The target is a bacterial ACT domain-containing protein.

Target sequence: MTAPPIDRYWPIARDKPGLLVAMMRHLAGDAHISFEGDLSRCSFASSLSPSSEETPVLRRHTSYPVQDFVVLPMKPESVRPILNIVLPGNRYLEDIIHVQIEKEGKLQFGSYDNFHHECIVGFPPGVTPEILDRLQSSGVVRSWSVPHEGARRWHG

Starting minibinder sequence: GIRARLEELVDAADAVIRPRLVERGLPDDDPSENVDELFDELYEEIIRRFEVDVERIGEPPARSALEILFLKLRKEERARRRAAAR

Backbone model:
Amino acid sequence: MTAPPIDRYWPIARDKPGLLVAMMRHLAGDAHISFEGDLSRCSFASSLSPSSEETPVLRRHTSYPVQDFVVLPMKPESVRPILNIVLPGNRYLEDIIHVQIEKEGKLQFGSYDNFHHECIVGFPPGVTPEILDRLQSSGVVRSWSVPHEGARRWHG
Amino acid sequence: GIRARLEELVDAADAVIRPRLVERGLPDDDPSENVDELFDELYEEIIRRFEVDVERIGEPPARSALEILFLKLRKEERARRRAAAR
């Protein structure tokens, strides 16, 4: 007997900044992250190799109102510097509407509409029940589910 | 086009939300956490009120445009309440 194919998970955040931190730390290495939103207060150092250009995987999700967009390589050592820029002393992610993480050319995590409870997605192999259960136990994730067949969301 | 419809949606939603912020001018003992509850209630109301428009425009772009409006207005309201508390 084989398990049904599971191609994504739908977590609900309890701690939005905590979920971002956890996903960045977990997925770093041969990875890229995109942020979309009001980035006017974000000054990414050139050493972080910021780019305003979309990649095949990391695409803009908002055309109006026009939002800033950045893609950054996400190495283990760059996670903290990036977080210091996007979460500087303010624990609320009010300026960021969409976050996406690609790893090895595949989307692994997406959080849209400011971590809206119907717009967070994780994909194996990067996001698994093991990490989601751990994050639920720590209070970062409220709950998570597997989409039923045919389920659709406007993001994710 | 779709941009014009999104502008109309955002303007219409803004016009509904702002009077509600005035009407709900809360007592002096209203902490910043009540701002989040207020905006959660307003979000549900706005999505219900504009459900047809959101469907006609396209749910992904329309929902994101409204969420951006809510983030902006929530930040403004928190700032207003901090200023008033002084």

All structures and outcomes described here are computed predictions, and none has been confirmed by experiment.

The first variant evaluated is E59->R, in helix 4 of the binder. It is predicted to bind more strongly than the starting design. Both side chains rest against target W154, so the local contact does not explain the gain. In binder helix 2, however, S32 now meets target K16, while D36 forms a salt bridge with K16 and touches target H116. This variant becomes the template, the best design so far, on which further mutations are made.

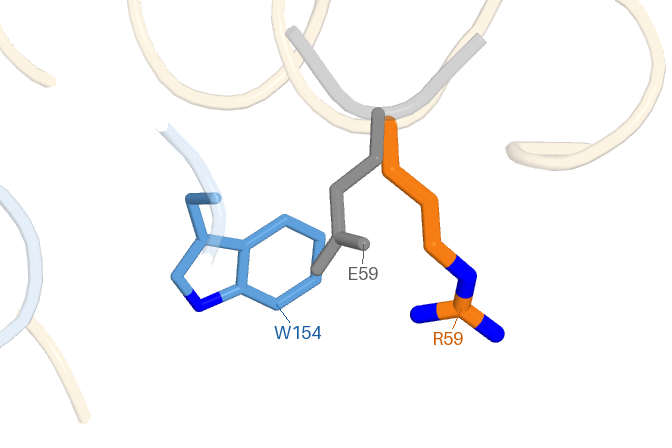
E59->R beside target W154, with the old side chain in gray, the new one in orange and the target residue in blue. Only one of the repeated predictions is pictured each time, with dashes for its possible hydrogen bonds; some don't hold up in repeat predictions, and the text doesn't count them.

What D36->E + E67->F does to predicted binding, relative to the template, is reduce it sharply. The longer acid at binder position 36 keeps the salt bridge with target K16, while the phenylalanine touches target D113 and N114 instead of I97 and D113. Binder D40 loses its hydrogen bond to target H117. The larger side chains may fit this loop poorly, but neither can be blamed alone.

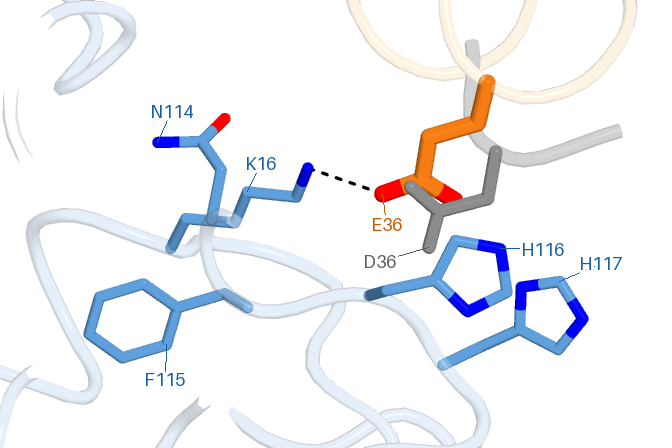
D36->E with target K16, N114, F115, H116 and H117.

For F39->W + R59->M, the predicted strength of binding shrinks greatly. Binder F39 only grazes target H116, and tryptophan finds no lasting partner. Methionine still lies against target W154, but the helix 2 contacts that arrived with R59 disappear.

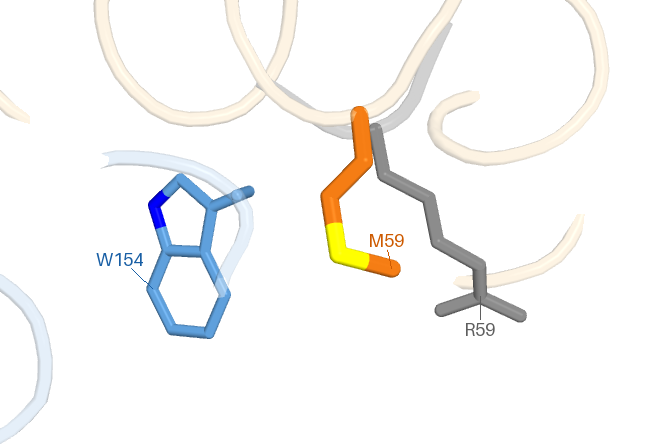
R59->M beside target W154.

Next comes R63->E + I68->V, which is predicted to bind far more weakly than the template. Binder R63 normally forms a salt bridge with target D113, and binder I68 nestles against target P65, Q67 and I97. The variant cannot be placed reliably on the target. An acid facing D113 and a smaller hydrophobic side chain are both plausible causes.

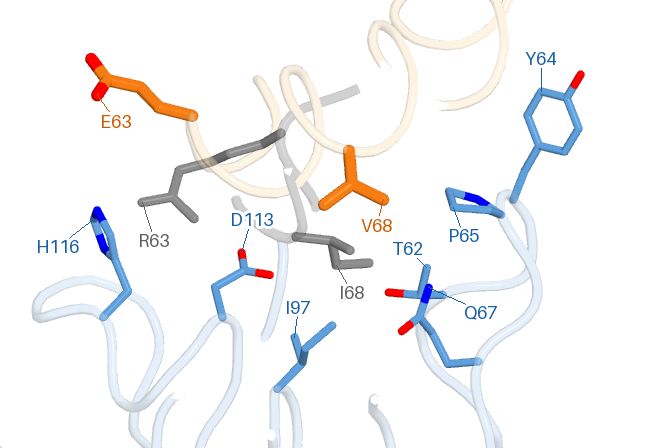
R63->E + I68->V with target T62, Y64, P65, Q67, I97, D113 and H116.

The effect of R59->H on modelled binding is to reduce it. Histidine keeps the contact with target W154, and binder Y43 gains a hydrogen bond to target H116. Binder S32 and D36, however, let go of target K16, a loss that may outweigh the new contacts.

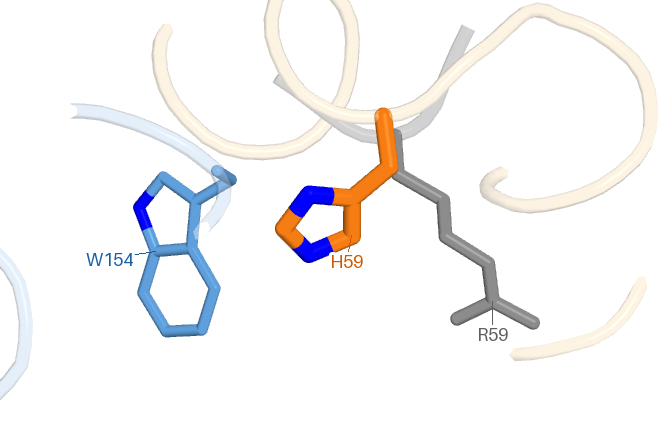
R59->H beside target W154.

For E7->P + E33->G, expected binding strength falls steeply, and no dependable binding mode emerges. In the template, binder E7 leans on target Y64 and binder E33 on target R142. Proline and glycine both tend to destabilize helices, so damage to helix 1 or helix 2 could compound the removal of these side chains.

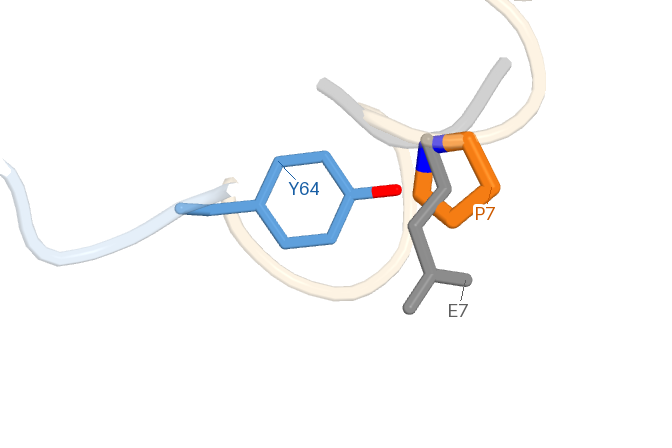
E7->P near target Y64, with the variant laid onto the earlier design's pose.

The variant R63->H + S64->T is predicted to bind more strongly than the template. Histidine replaces the salt bridge to target D113 with a hydrogen bond and close packing, and stays against target H116 and W154. Threonine preserves serine's hydrogen bonds to target D113 and H155 and, with its extra methyl group, also packs against target T62 and D113. A snugger fit that retains polar pairing probably helps, although the two contributions cannot be separated. Both mutations join R59 in the new template.

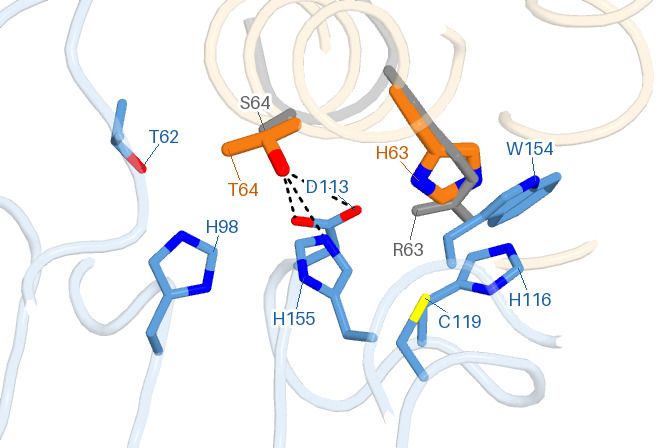
R63->H + S64->T with target T62, H98, D113, H116, C119, W154 and H155.

What P60->L + T64->Y does to predicted binding is weaken it severely, leaving the binder's position uncertain. In the template, binder P60 sits against target W154, and binder T64 bonds to target D113 and H155. Tyrosine is probably too large for the threonine's site, though losing the proline may also matter.

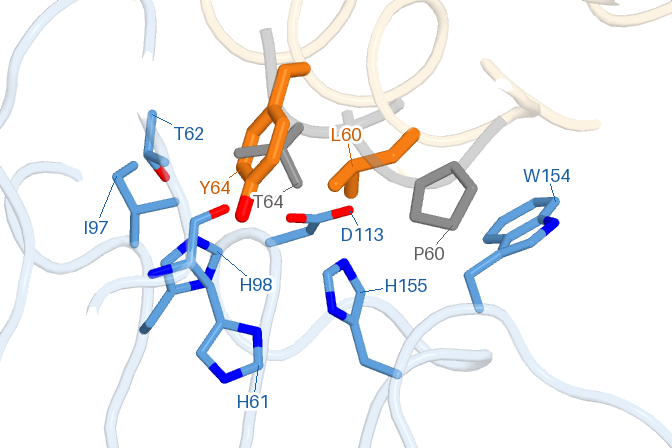
P60->L + T64->Y laid onto the earlier design's pose, with target H61, T62, I97, H98, D113, W154 and H155.

For the reversion R59->E, the predicted strength of binding persists. Glutamate forms a hydrogen bond to target W154, where arginine packs against it. A positive charge therefore seems unnecessary here, at least once the binder has H63 and T64. The template keeps R59.

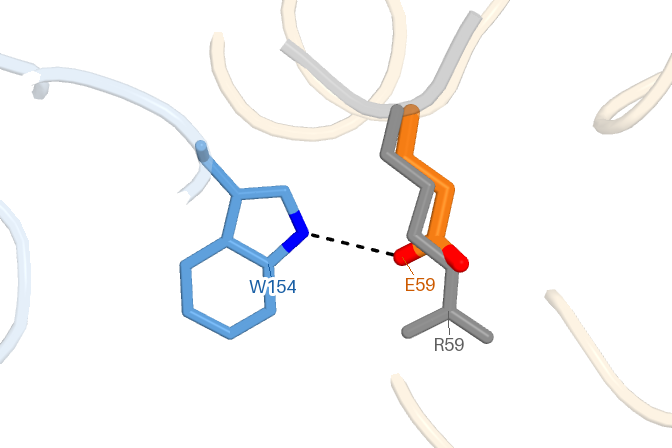
R59->E beside target W154.

Evaluated next is S32->D + E67->M, which is expected to bind about as strongly as the template. The hydrogen bond from binder position 32 moves from the backbone of target R14 to that of K16, and the new acid lies near the like charge of target D15. Methionine keeps the contact with target D113 and adds N114 and H116. Gains and costs may cancel or simply be small, and neither mutation is retained.

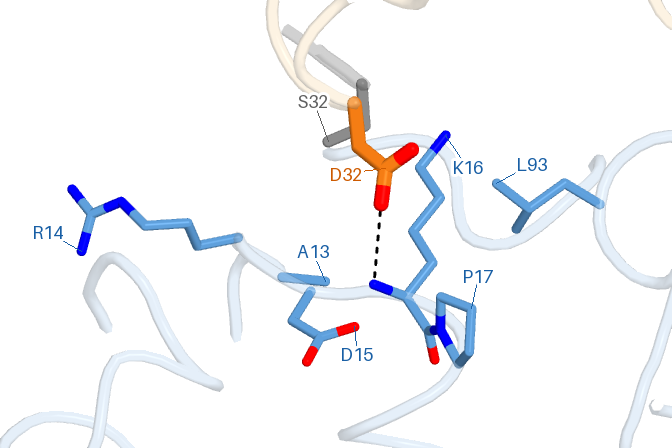
S32->D with target A13, R14, D15, K16, P17 and L93.

On its own, E67->M does essentially nothing to predicted binding. Methionine reaches target H116 as well as D113, and binder R74 and R78 form salt bridges with target E94, all without evident benefit. Binder position 67 apparently needs no charge, and the template is unchanged.

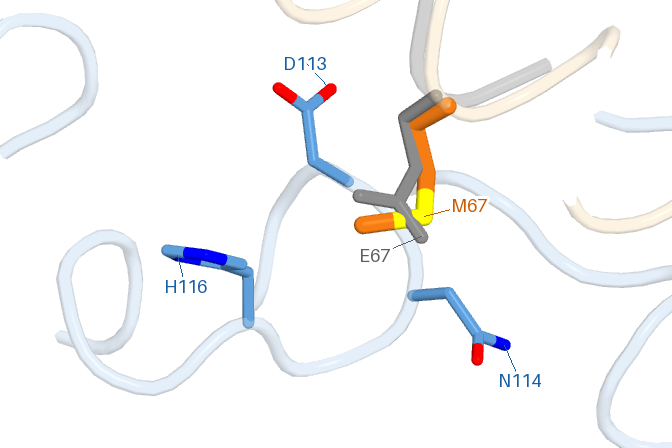
E67->M with target D113, N114 and H116.

For A65->S, computed binding strength drops greatly, and no trustworthy complex is obtained. Binder A65, in helix 4, only brushes target Y64 and P65, so its contacts hardly explain such a loss. A hydroxyl group may be poorly tolerated in a tight, nonpolar space.

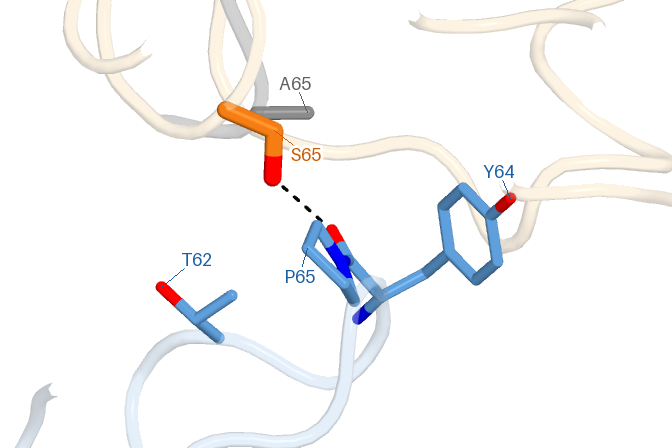
A65->S with target T62, Y64 and P65.

The E7->L variant is predicted to bind more weakly than the template. Leucine still meets target Y64, but binder V10 loses contact with that residue, and binder S32 loses its hydrogen bond to the backbone of target R14. Added hydrophobicity seems to disturb the seating of nearby helices without improving the fit.

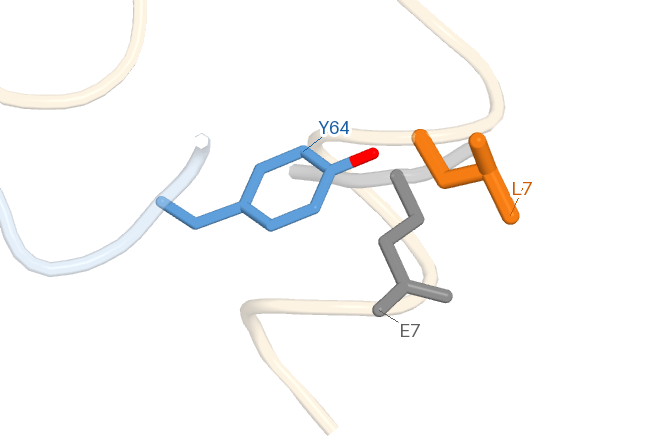
E7->L beside target Y64.

The effect of E7->K + P60->S on modelled binding is a large reduction. The new side chains still touch target Y64 and W154, respectively, but the binder shifts, taking its L6 away from target Y64 and its S32 away from target R14 and K16. Either the charge reversal or the loss of the rigid proline could be responsible.

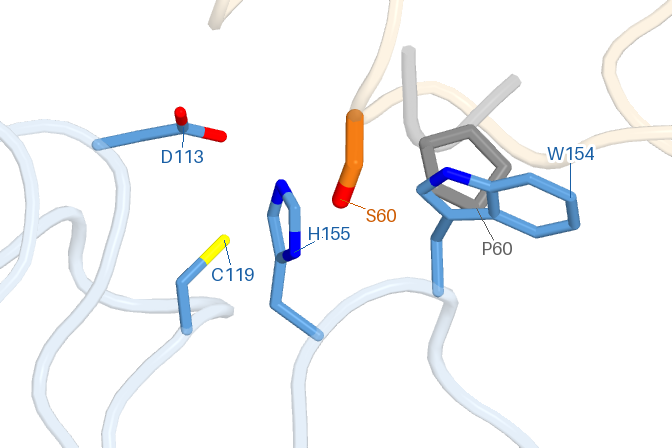
P60->S with target D113, C119, W154 and H155.

For E33->W, the predicted strength of binding shrinks drastically. Binder E33 forms a salt bridge with target R14, whereas tryptophan makes no stable contact. The binder moves, and its S32 also leaves target R14 and K16, suggesting that the charge pair helps hold helix 2 against this loop.

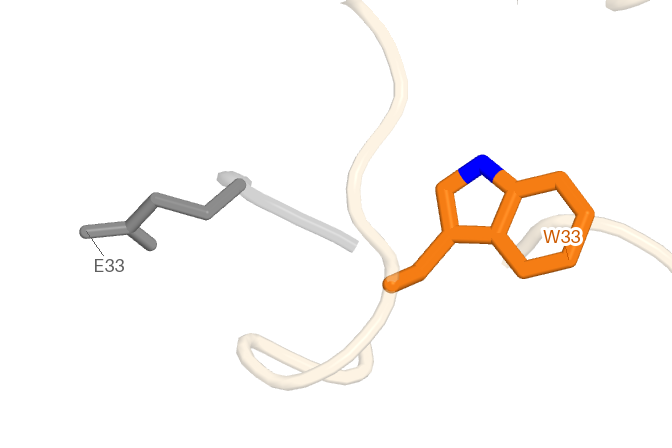
E33->W, with the old binder laid onto the new pose.

The E7->M variant is expected to bind far more weakly than the template. Glutamate lies against target Y64, but with methionine the binder has no reliable placement. The contacts leave the size of this loss unexplained, particularly as methionine usually suits a helix.

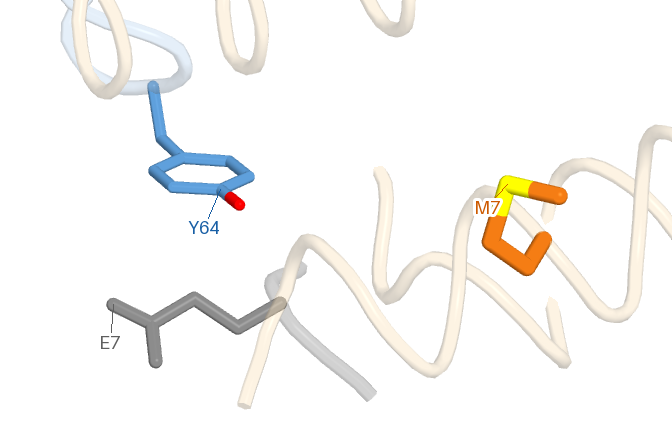
E7->M near target Y64, with the variant laid onto the earlier design's pose.

The best design overall carries E59->R + R63->H + S64->T. It has a confidently modelled interface and is predicted to bind far more strongly than the starting design.

Final sequence: GIRARLEELVDAADAVIRPRLVERGLPDDDPSENVDELFDELYEEIIRRFEVDVERIGRPPAHTALEILFLKLRKEERARRRAAAR

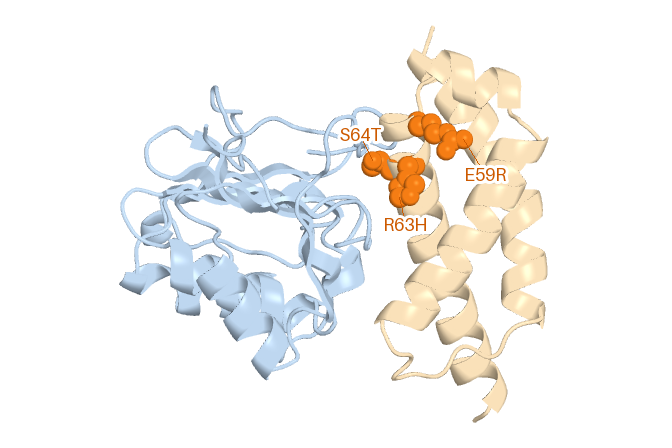
The whole final complex, with the target in pale blue, the binder in pale orange and the side chains that differ from the start as orange spheres.

The predictions favor a binder whose helix 4 fits closely against target D113, H116, W154 and H155. Binder H63 and T64 do this as a pair, combining packing with hydrogen bonds, while binder P60 rests on target W154 and binder I68 supplies hydrophobic contact with target P65 and I97. Binder position 65 prefers alanine to serine. Once H63 and T64 are present, position 59 accepts arginine or glutamate, and position 67 glutamate or methionine.

The other helices provide flanking support. In helix 2, the favored design pairs binder acids E33 and D36 with target R14 and K16, and binder D40 bonds to target H116 and H117. In helix 1, binder R3, L6, E7 and V10 gather around target Y64, and every variant that replaces E7 fares worse.

The predictions disfavor leucine or methionine at binder position 7, tryptophan at 33 and histidine at 59. On the less direct evidence of paired mutations, they also caution against bulky aromatics at 64 or 67, an acid at 63, a smaller side chain at 68, replacement of P60, and helix-breaking residues in helices 1 and 2.